# Mutations in a minibinder against a Rickettsiaceae PIN domain-containing protein

The target is a PIN domain-containing protein from Rickettsiaceae.

Target sequence: MQQKNKSLLKSEHILLDTSEVITLLKKETGYKLIEEIIANSSISSVNLSELVSVLVRTNIPMHEIDKIITDIVPTIIPFSKEIAIEAGKLTSFTKQYGLSLGDRACIATGMYHNMIIYTTDKIWAELKIKDANIKLIR

Starting binder sequence: SNEEYEKKAEASLKELNEIKDSLTSGADREKLEFYINIIEFRFRLAKKRGGNLEELYERYLGQ

Folding the sequences together gives this model.
């Protein structure tokens, strides 16, 4: 039984958005934390699509993209009907701050599964979305 | 051995970095930088977790 929260990174259901995976691939600020947690984390299938789009735009061939997905992206959470409805409910609150459907899909996934959502986007951390556990990677 | 393939990977990555630094196209440099970063990460992960470095070398660096 957990006695205290002294190692949240080892015991948590962690959800990453697309920007965290890109941060790792570009070795941008915060990548070391992502490197330590990514094997035990998840991403939404919507964020997987966004990641693939970035890799295609960078002109990486599909067979290399397949290897990246296999080797780096550990757990993919489907964008179910239930999560899609939750993402839709976020529209009025989040759209005025520039959040996309993909961003709402990520946040809704974390809310639905009670996960810790890591992001590089300060806007997400500042919004104080009810029932979303959002942490900023710096 | 894993030690043998670690040294081979280090040598290959050094060559890839030299190629990257010689490229004049920003797009080509970005693509190669992505590859180098991915390979470096995979080797760091495998070394930390006790993975098979020969298999990893052949997967990413074997021509």
């Amino acid at each position: 039984m957990q006695q205290k929260n002294k190692s949240l990174l080892k015991s948590e259901h962690i959800l990453l958005d697309t920007s965290e995976v890109i941060t790792l691939l570009k070795k941008e600020t915060g990548y070391k934390l992502i490197e330590e947690i990514i094997a035990n984390s998840s991403i939404s299938s919507v964020n997987l699509s966004e990641l693939v789009s970035v890799l295609v735009r960078t002109n990486i061939p599909m067979h290399e993209i397949d290897k990246i997905i296999t080797d780096i992206v550990p757990t993919i959470i489907p964008f179910s009907k239930e999560i899609a409805i939750e993402a839709g409910k976020l529209t009025s609150f989040t759209k005025q701050y520039g959040l996309s459907l993909g961003d709402r899909a990520c946040i809704a996934t974390g809310m639905y599964h009670n996960m810790i959502i890591y992001t590089t986007d300060k806007i997400w951390a500042e919004l104080k979305i009810k029932d979303a556990n959002i942490k900023l990677i710096r | 051995s894993n030690e043998e393939y670690e040294k081979k990977a280090e040598a290959s990555l050094k060559e890839l970095n030299e190629i990257k630094d010689s490229l004049t196209s920003g797009a080509d440099r970005e693509k190669l930088e992505f590859y180098i970063n991915i390979i470096e990460f995979r080797f760091r992960l495998a070394k930390k977790r006790g993975g098979n470095l020969e298999e990893l070398y052949e997967r990413y660096l074997g021509q």

All structures and binding effects described here are computed, not measured.

## Lys48His

Lys48His comes out behind the starting design, the first template, in the prediction. Lys48, on the binder's second helix, forms a salt bridge with target Glu36. A shorter, mostly neutral histidine probably cannot maintain it, although the mutant yields no reliable model to confirm this.

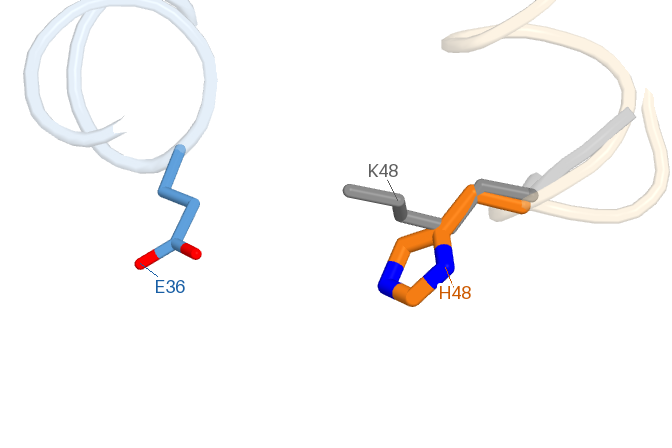
Lys48His beside target Glu36, with the old side chain in gray, the new one in orange and the target's residues in blue. Only one of the repeated predictions is pictured each time, with dashes for its possible hydrogen bonds; a bond that most other predictions lack is treated as absent in the text.

## Asn37Lys

The prediction also puts Asn37Lys behind the template. Binder Asn37 hydrogen-bonds to the backbone of target Leu25 and rests against Leu25 and Lys27. The mutant's placement is uncertain, but lysine may sacrifice that bond while bringing positive charge near target Lys27.

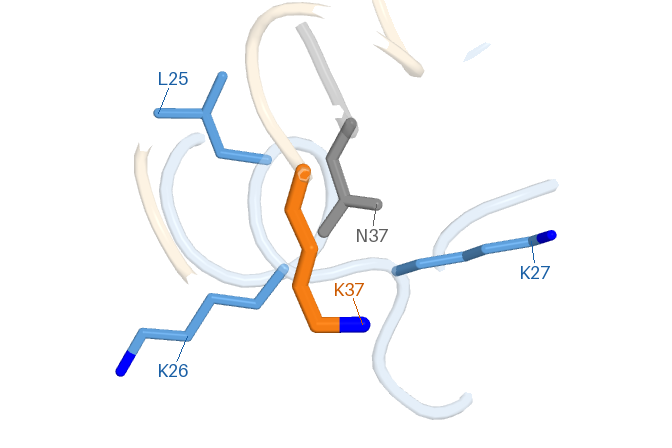
Asn37Lys with target Leu25, Lys26 and Lys27.

## Phe34Val + Arg44Leu

Phe34Val + Arg44Leu comes out level in the prediction and is not kept. Binder Phe34 touches target Lys26, Leu55 and Ile60, whereas valine retains only Ile60. Leucine at 44 gives up a salt bridge to target Glu35 but removes a like charge near Lys27, and binder Phe41 gains contact with target Ile38. Losses and gains may cancel.

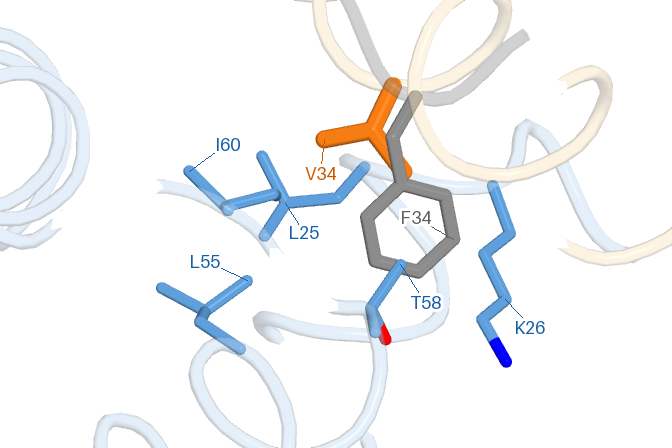
Phe34Val among target Leu25, Lys26, Leu55, Thr58 and Ile60.

## Lys31Phe + Asn37Met

With Lys31Phe + Asn37Met, the design falls far behind in the prediction. In the template, Lys31 and Asn37 hydrogen-bond to the target backbone at Asn59 and Leu25, respectively. Neither new side chain can donate such a bond, a plausible cost, though no dependable complex emerges to show which matters more.

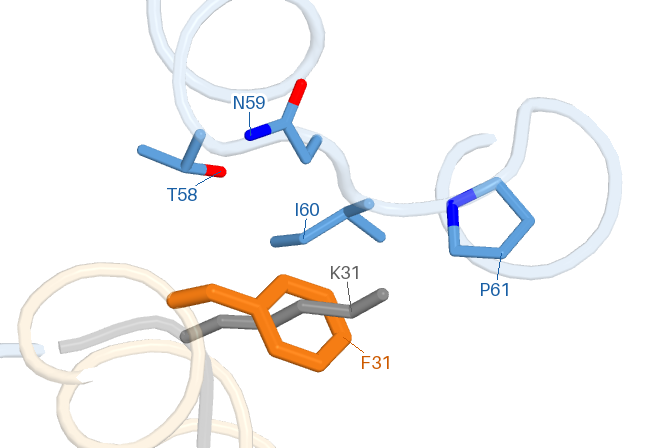
Lys31Phe beside target Thr58, Asn59, Ile60 and Pro61.

## Arg42Ile

Arg42Ile comes out far ahead in the prediction and becomes the template. Both side chains lie against target Asp71 and Ile72, but the salt bridge to Asp71 disappears. Binder Phe34 gains target Val54 and Thr58, and binder Lys31 also meets Thr58. Meanwhile, binder Ile38 loses target Ile72, and binder Arg59 loses a backbone hydrogen bond to target Lys67. A compact hydrophobic residue may seat the second helix better, outweighing these losses.

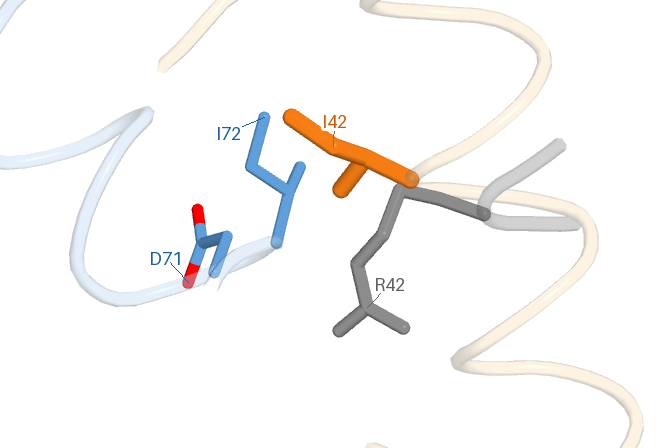
Arg42Ile with target Asp71 and Ile72.

## Phe34Met + Glu40Asp

Against the new template, Phe34Met + Glu40Asp is predicted to finish far behind. Methionine keeps target Lys26 and Thr58 but loses the hydrophobic Leu25, Val54 and Leu55, and binder Tyr35 no longer hydrogen-bonds to target Glu64. Since aspartate at 40 preserves the salt bridge to target Lys27, the missing ring is the likelier cause, though neither mutation is tested alone.

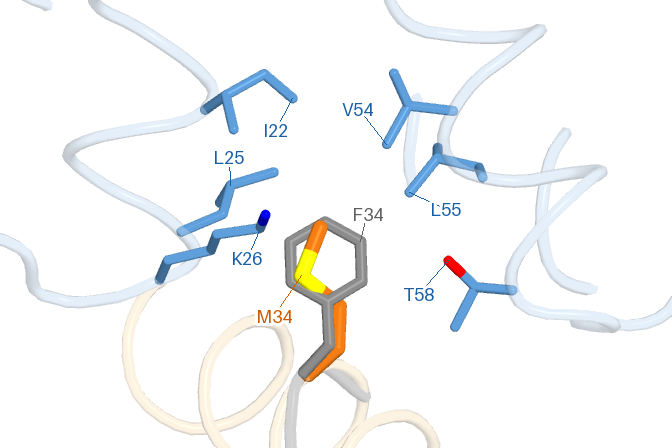
Phe34Met among target Ile22, Leu25, Lys26, Val54, Leu55 and Thr58.

## Lys31Ser + Tyr35His

Lys31Ser + Tyr35His moves ahead in the prediction, and both mutations are carried forward. Where lysine only leans on target Thr58, serine hydrogen-bonds to its backbone. Histidine keeps tyrosine's contact with target Ile60 and hydrogen bond to Glu64, and adds Pro61. Binder Ile38 and Tyr60 also gain target Ile60 and Glu64, respectively. Together, the pair appears to fit this target loop more closely.

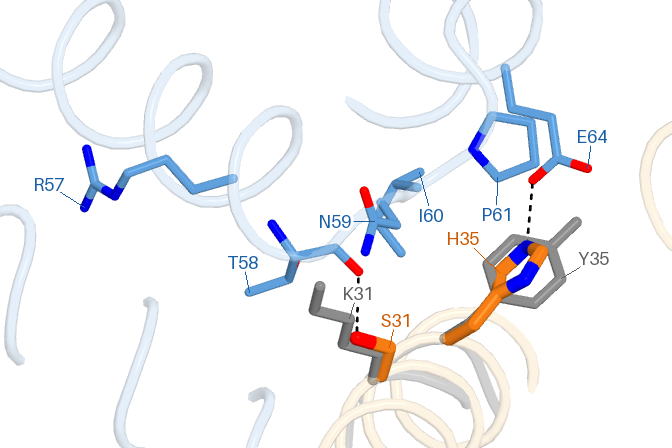
Lys31Ser + Tyr35His along target Arg57 to Pro61, with Glu64.

## Asn37Met

On its own, Asn37Met comes out behind in the prediction. Methionine touches target Lys26 instead of Lys27 and forfeits the hydrogen bond to the Leu25 backbone. Binder Glu40 also loses its salt bridge to target Lys27, and binder Phe34 loses target Val54, suggesting that asparagine helps position its neighbours.

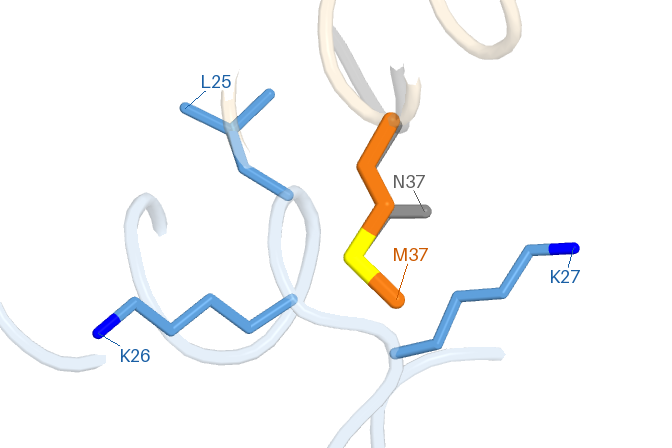
Asn37Met beside target Leu25, Lys26 and Lys27.

## Phe34Asn + Ile38Tyr

The prediction leaves Phe34Asn + Ile38Tyr far behind. In the template, these positions cover a hydrophobic target patch that includes Leu25, Leu55, Ile60 and Ile68. Asparagine may be too polar for it and tyrosine too bulky, but the mutant cannot be placed reliably enough to tell.

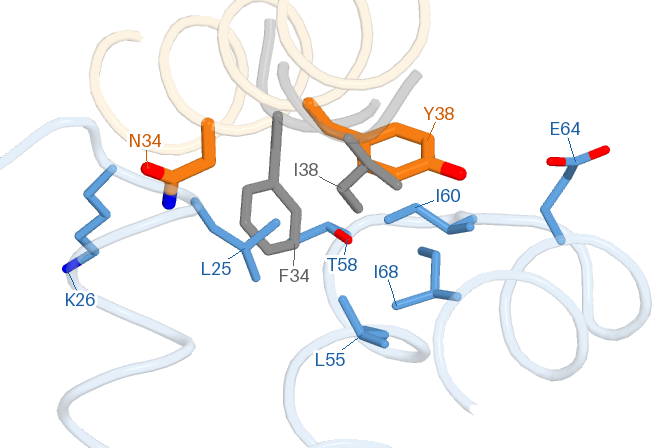
Phe34Asn + Ile38Tyr with target residues including Leu25, Leu55, Ile60 and Ile68.

## Arg59Phe

Arg59Phe, on the binder's third helix, comes out ahead in the prediction and joins the template. Arginine touches target Lys67 and forms a salt bridge with Asp71, while phenylalanine lies across target His63, Glu64 and Lys67. This broader packing seems to outweigh both the lost bridge and the cost to binder Tyr60, which gives up packing against target Asp71 and a hydrogen bond to the Lys67 backbone.

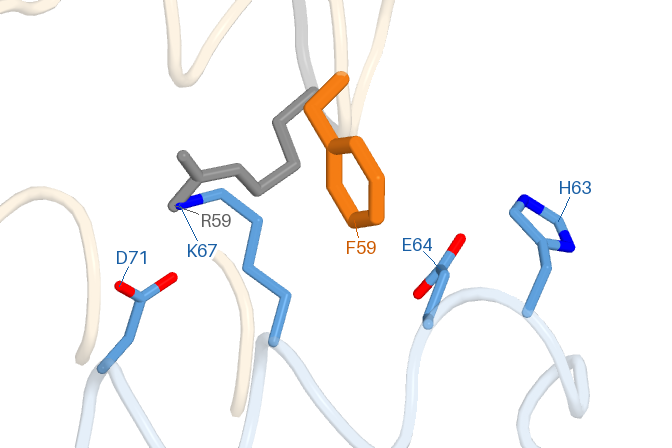
Arg59Phe with target His63, Glu64, Lys67 and Asp71.

## Ile42Asp + Phe59His

Ile42Asp + Phe59His drops far behind in the prediction. Aspartate loses target Ile68 and sets a negative charge beside Asp71, where repulsion is likely. Histidine retains target His63 and Lys67 but not Glu64. Some contacts form elsewhere, but binder Ser31, Phe34 and His35 each lose one along target Thr58 to Pro61. Either mutation may contribute.

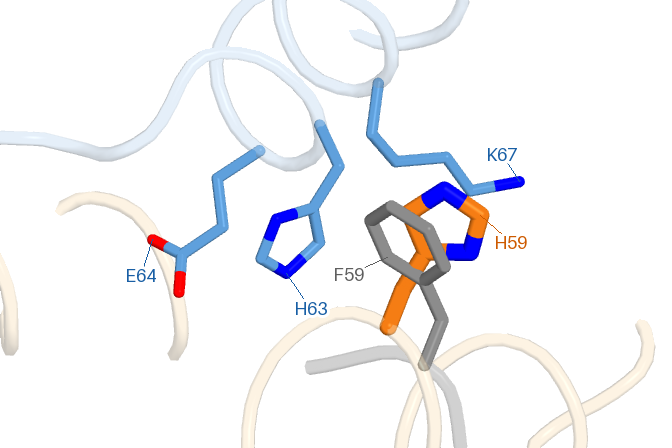
Phe59His beside target His63, Glu64 and Lys67.

## Ile42Lys + Phe59Tyr

Ile42Lys + Phe59Tyr likewise ends far behind in the prediction. Lysine trades isoleucine's packing for a hydrogen bond to the backbone of target Asp71, and tyrosine only grazes that residue. Binder His35 also loses target Ile60 and Pro61. Charge of either sign seems ill suited to position 42, although both paired mutants also alter position 59.

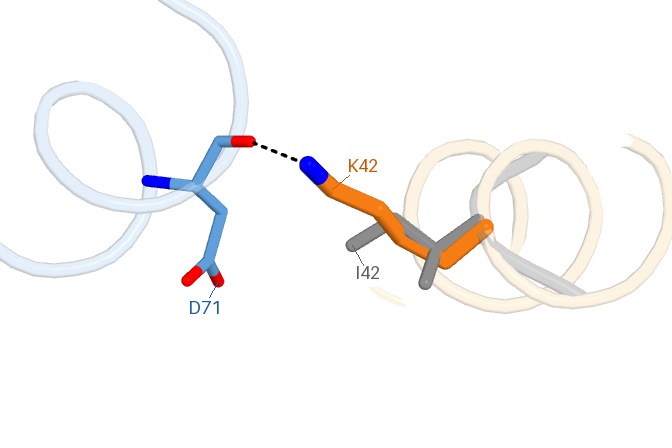
Ile42Lys near target Asp71, with the old binder superimposed on the new pose.

## His35Tyr + Arg44Tyr

The prediction ties His35Tyr + Arg44Tyr with the template, which stays unchanged. Tyrosine at 35 preserves histidine's contacts, including the hydrogen bond to target Glu64. At 44, tyrosine replaces the salt bridge to target Glu35 with packing and removes the like charge near Lys27, possibly an even exchange.

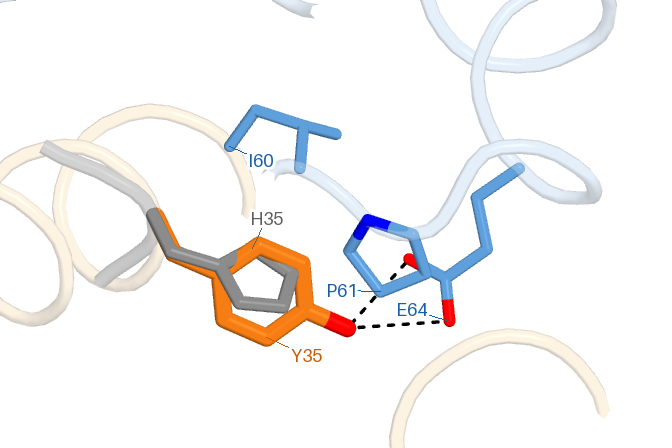
His35Tyr with target Ile60, Pro61 and Glu64.

## Asn37Phe + Ile38Lys

Asn37Phe + Ile38Lys comes out far behind in the prediction, with no trustworthy bound structure. Judging from the template, phenylalanine would remove the hydrogen bond to target Leu25, and lysine would bury a charge among target Leu25, Ile60 and Ile68.

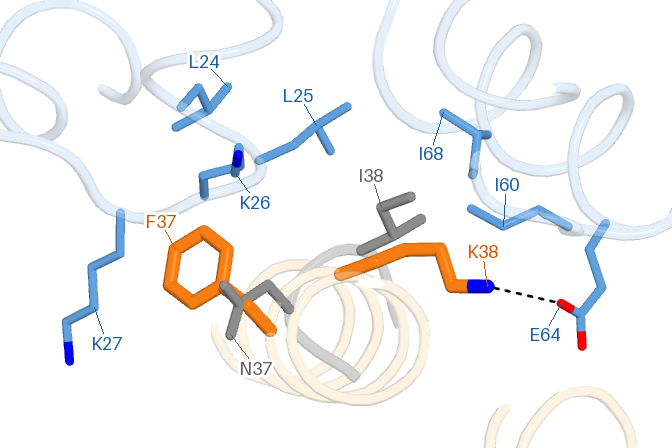
Asn37Phe + Ile38Lys with target Leu24 to Lys27, Ile60, Glu64 and Ile68.

## His35Ser

His35Ser puts the design behind in the prediction. Serine only brushes target Ile60, losing Pro61 and the hydrogen bond to Glu64, while binder Phe59 loses target His63. Serine is probably too short for a gap that histidine and tyrosine both span.

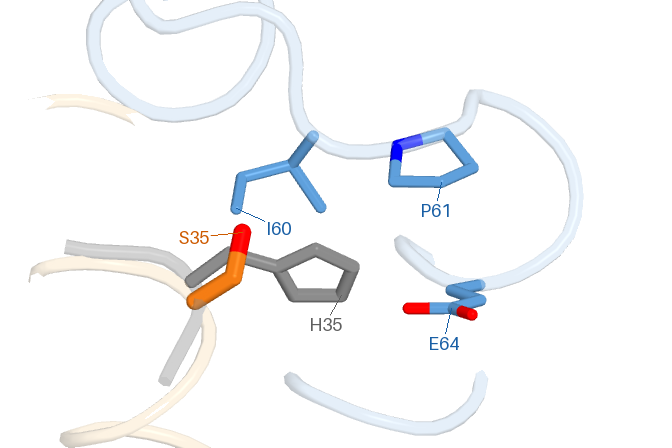
His35Ser beside target Ile60, Pro61 and Glu64.

## Glu55Tyr

Glu55Tyr is neither ahead nor behind in the prediction and is not adopted. On the binder's third helix, glutamate makes no consistent contact with the target, whereas tyrosine reaches target Lys67. The contacts do not explain why this addition brings no gain.

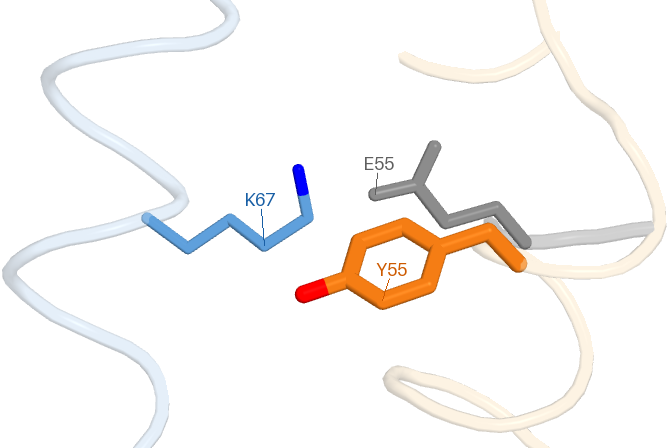
Glu55Tyr beside target Lys67.

## Leu45Gln

Leu45Gln draws level in the prediction, so the template stands. Leucine skims target Asp71 and Ile72, and glutamine touches target Glu35 and Ala39 just as lightly. Although binder Phe41 gains target Leu25 and Ile38, position 45 itself appears peripheral.

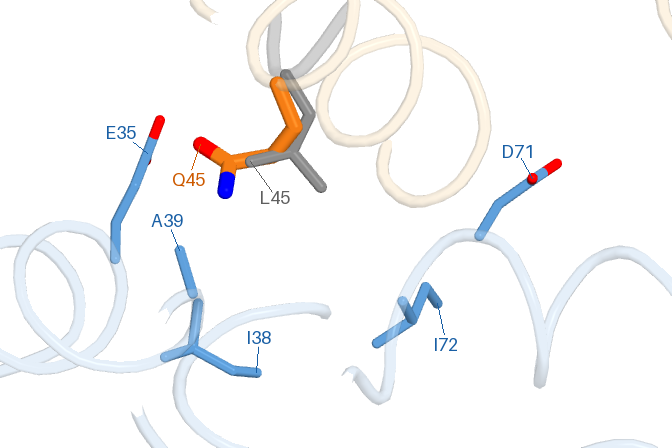
Leu45Gln with target Glu35, Ile38, Ala39, Asp71 and Ile72.

## The final design and the target's preferences

The best design carries Lys31Ser + Tyr35His + Arg42Ile + Arg59Phe. It comes out far ahead of the start in the prediction, with a confidently modelled interface.

Final binder sequence: SNEEYEKKAEASLKELNEIKDSLTSGADRESLEFHINIIEFIFRLAKKRGGNLEELYEFYLGQ

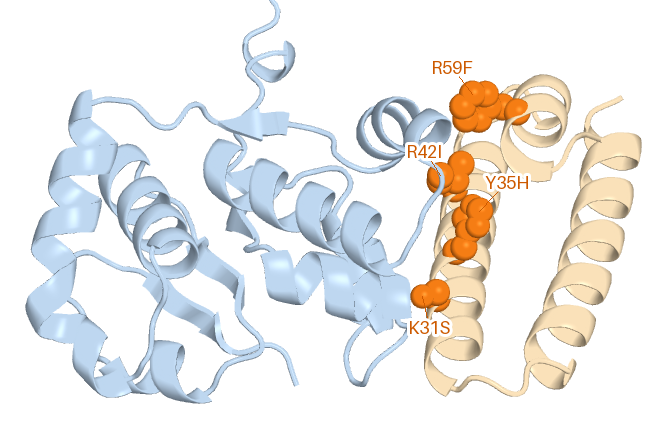
The final complex, with the target in pale blue, the binder in pale orange and side chains that differ from the start as orange spheres.

The predictions favor a hydrophobic face on the binder's second helix. Its Phe34 and Ile38 cover the patch around target Leu25 and Ile60, while its Phe41 and Ile42 meet target Ile72. Isoleucine at 42 gives the largest predicted gain. On the third helix, phenylalanine at 59 is preferred to arginine, so at both positions packing does better than a salt bridge to target Asp71.

Around this core, the predictions favor polar groups of suitable reach: asparagine at 37 for the target Leu25 backbone, and a hydrogen-bonding ring at 35 for target Glu64. Serine at 31, tested only together with His35, bonds to the target Thr58 backbone. Binder Glu40 and Tyr60 pair with target Lys27 and Asp71, respectively, while binder positions 44, 45 and 55 appear tolerant. The predictions argue against replacing Asn37 or shrinking position 35 to serine and, less certainly because most of the evidence comes from paired mutations, against charge at 38 or 42 and a polar residue at 34.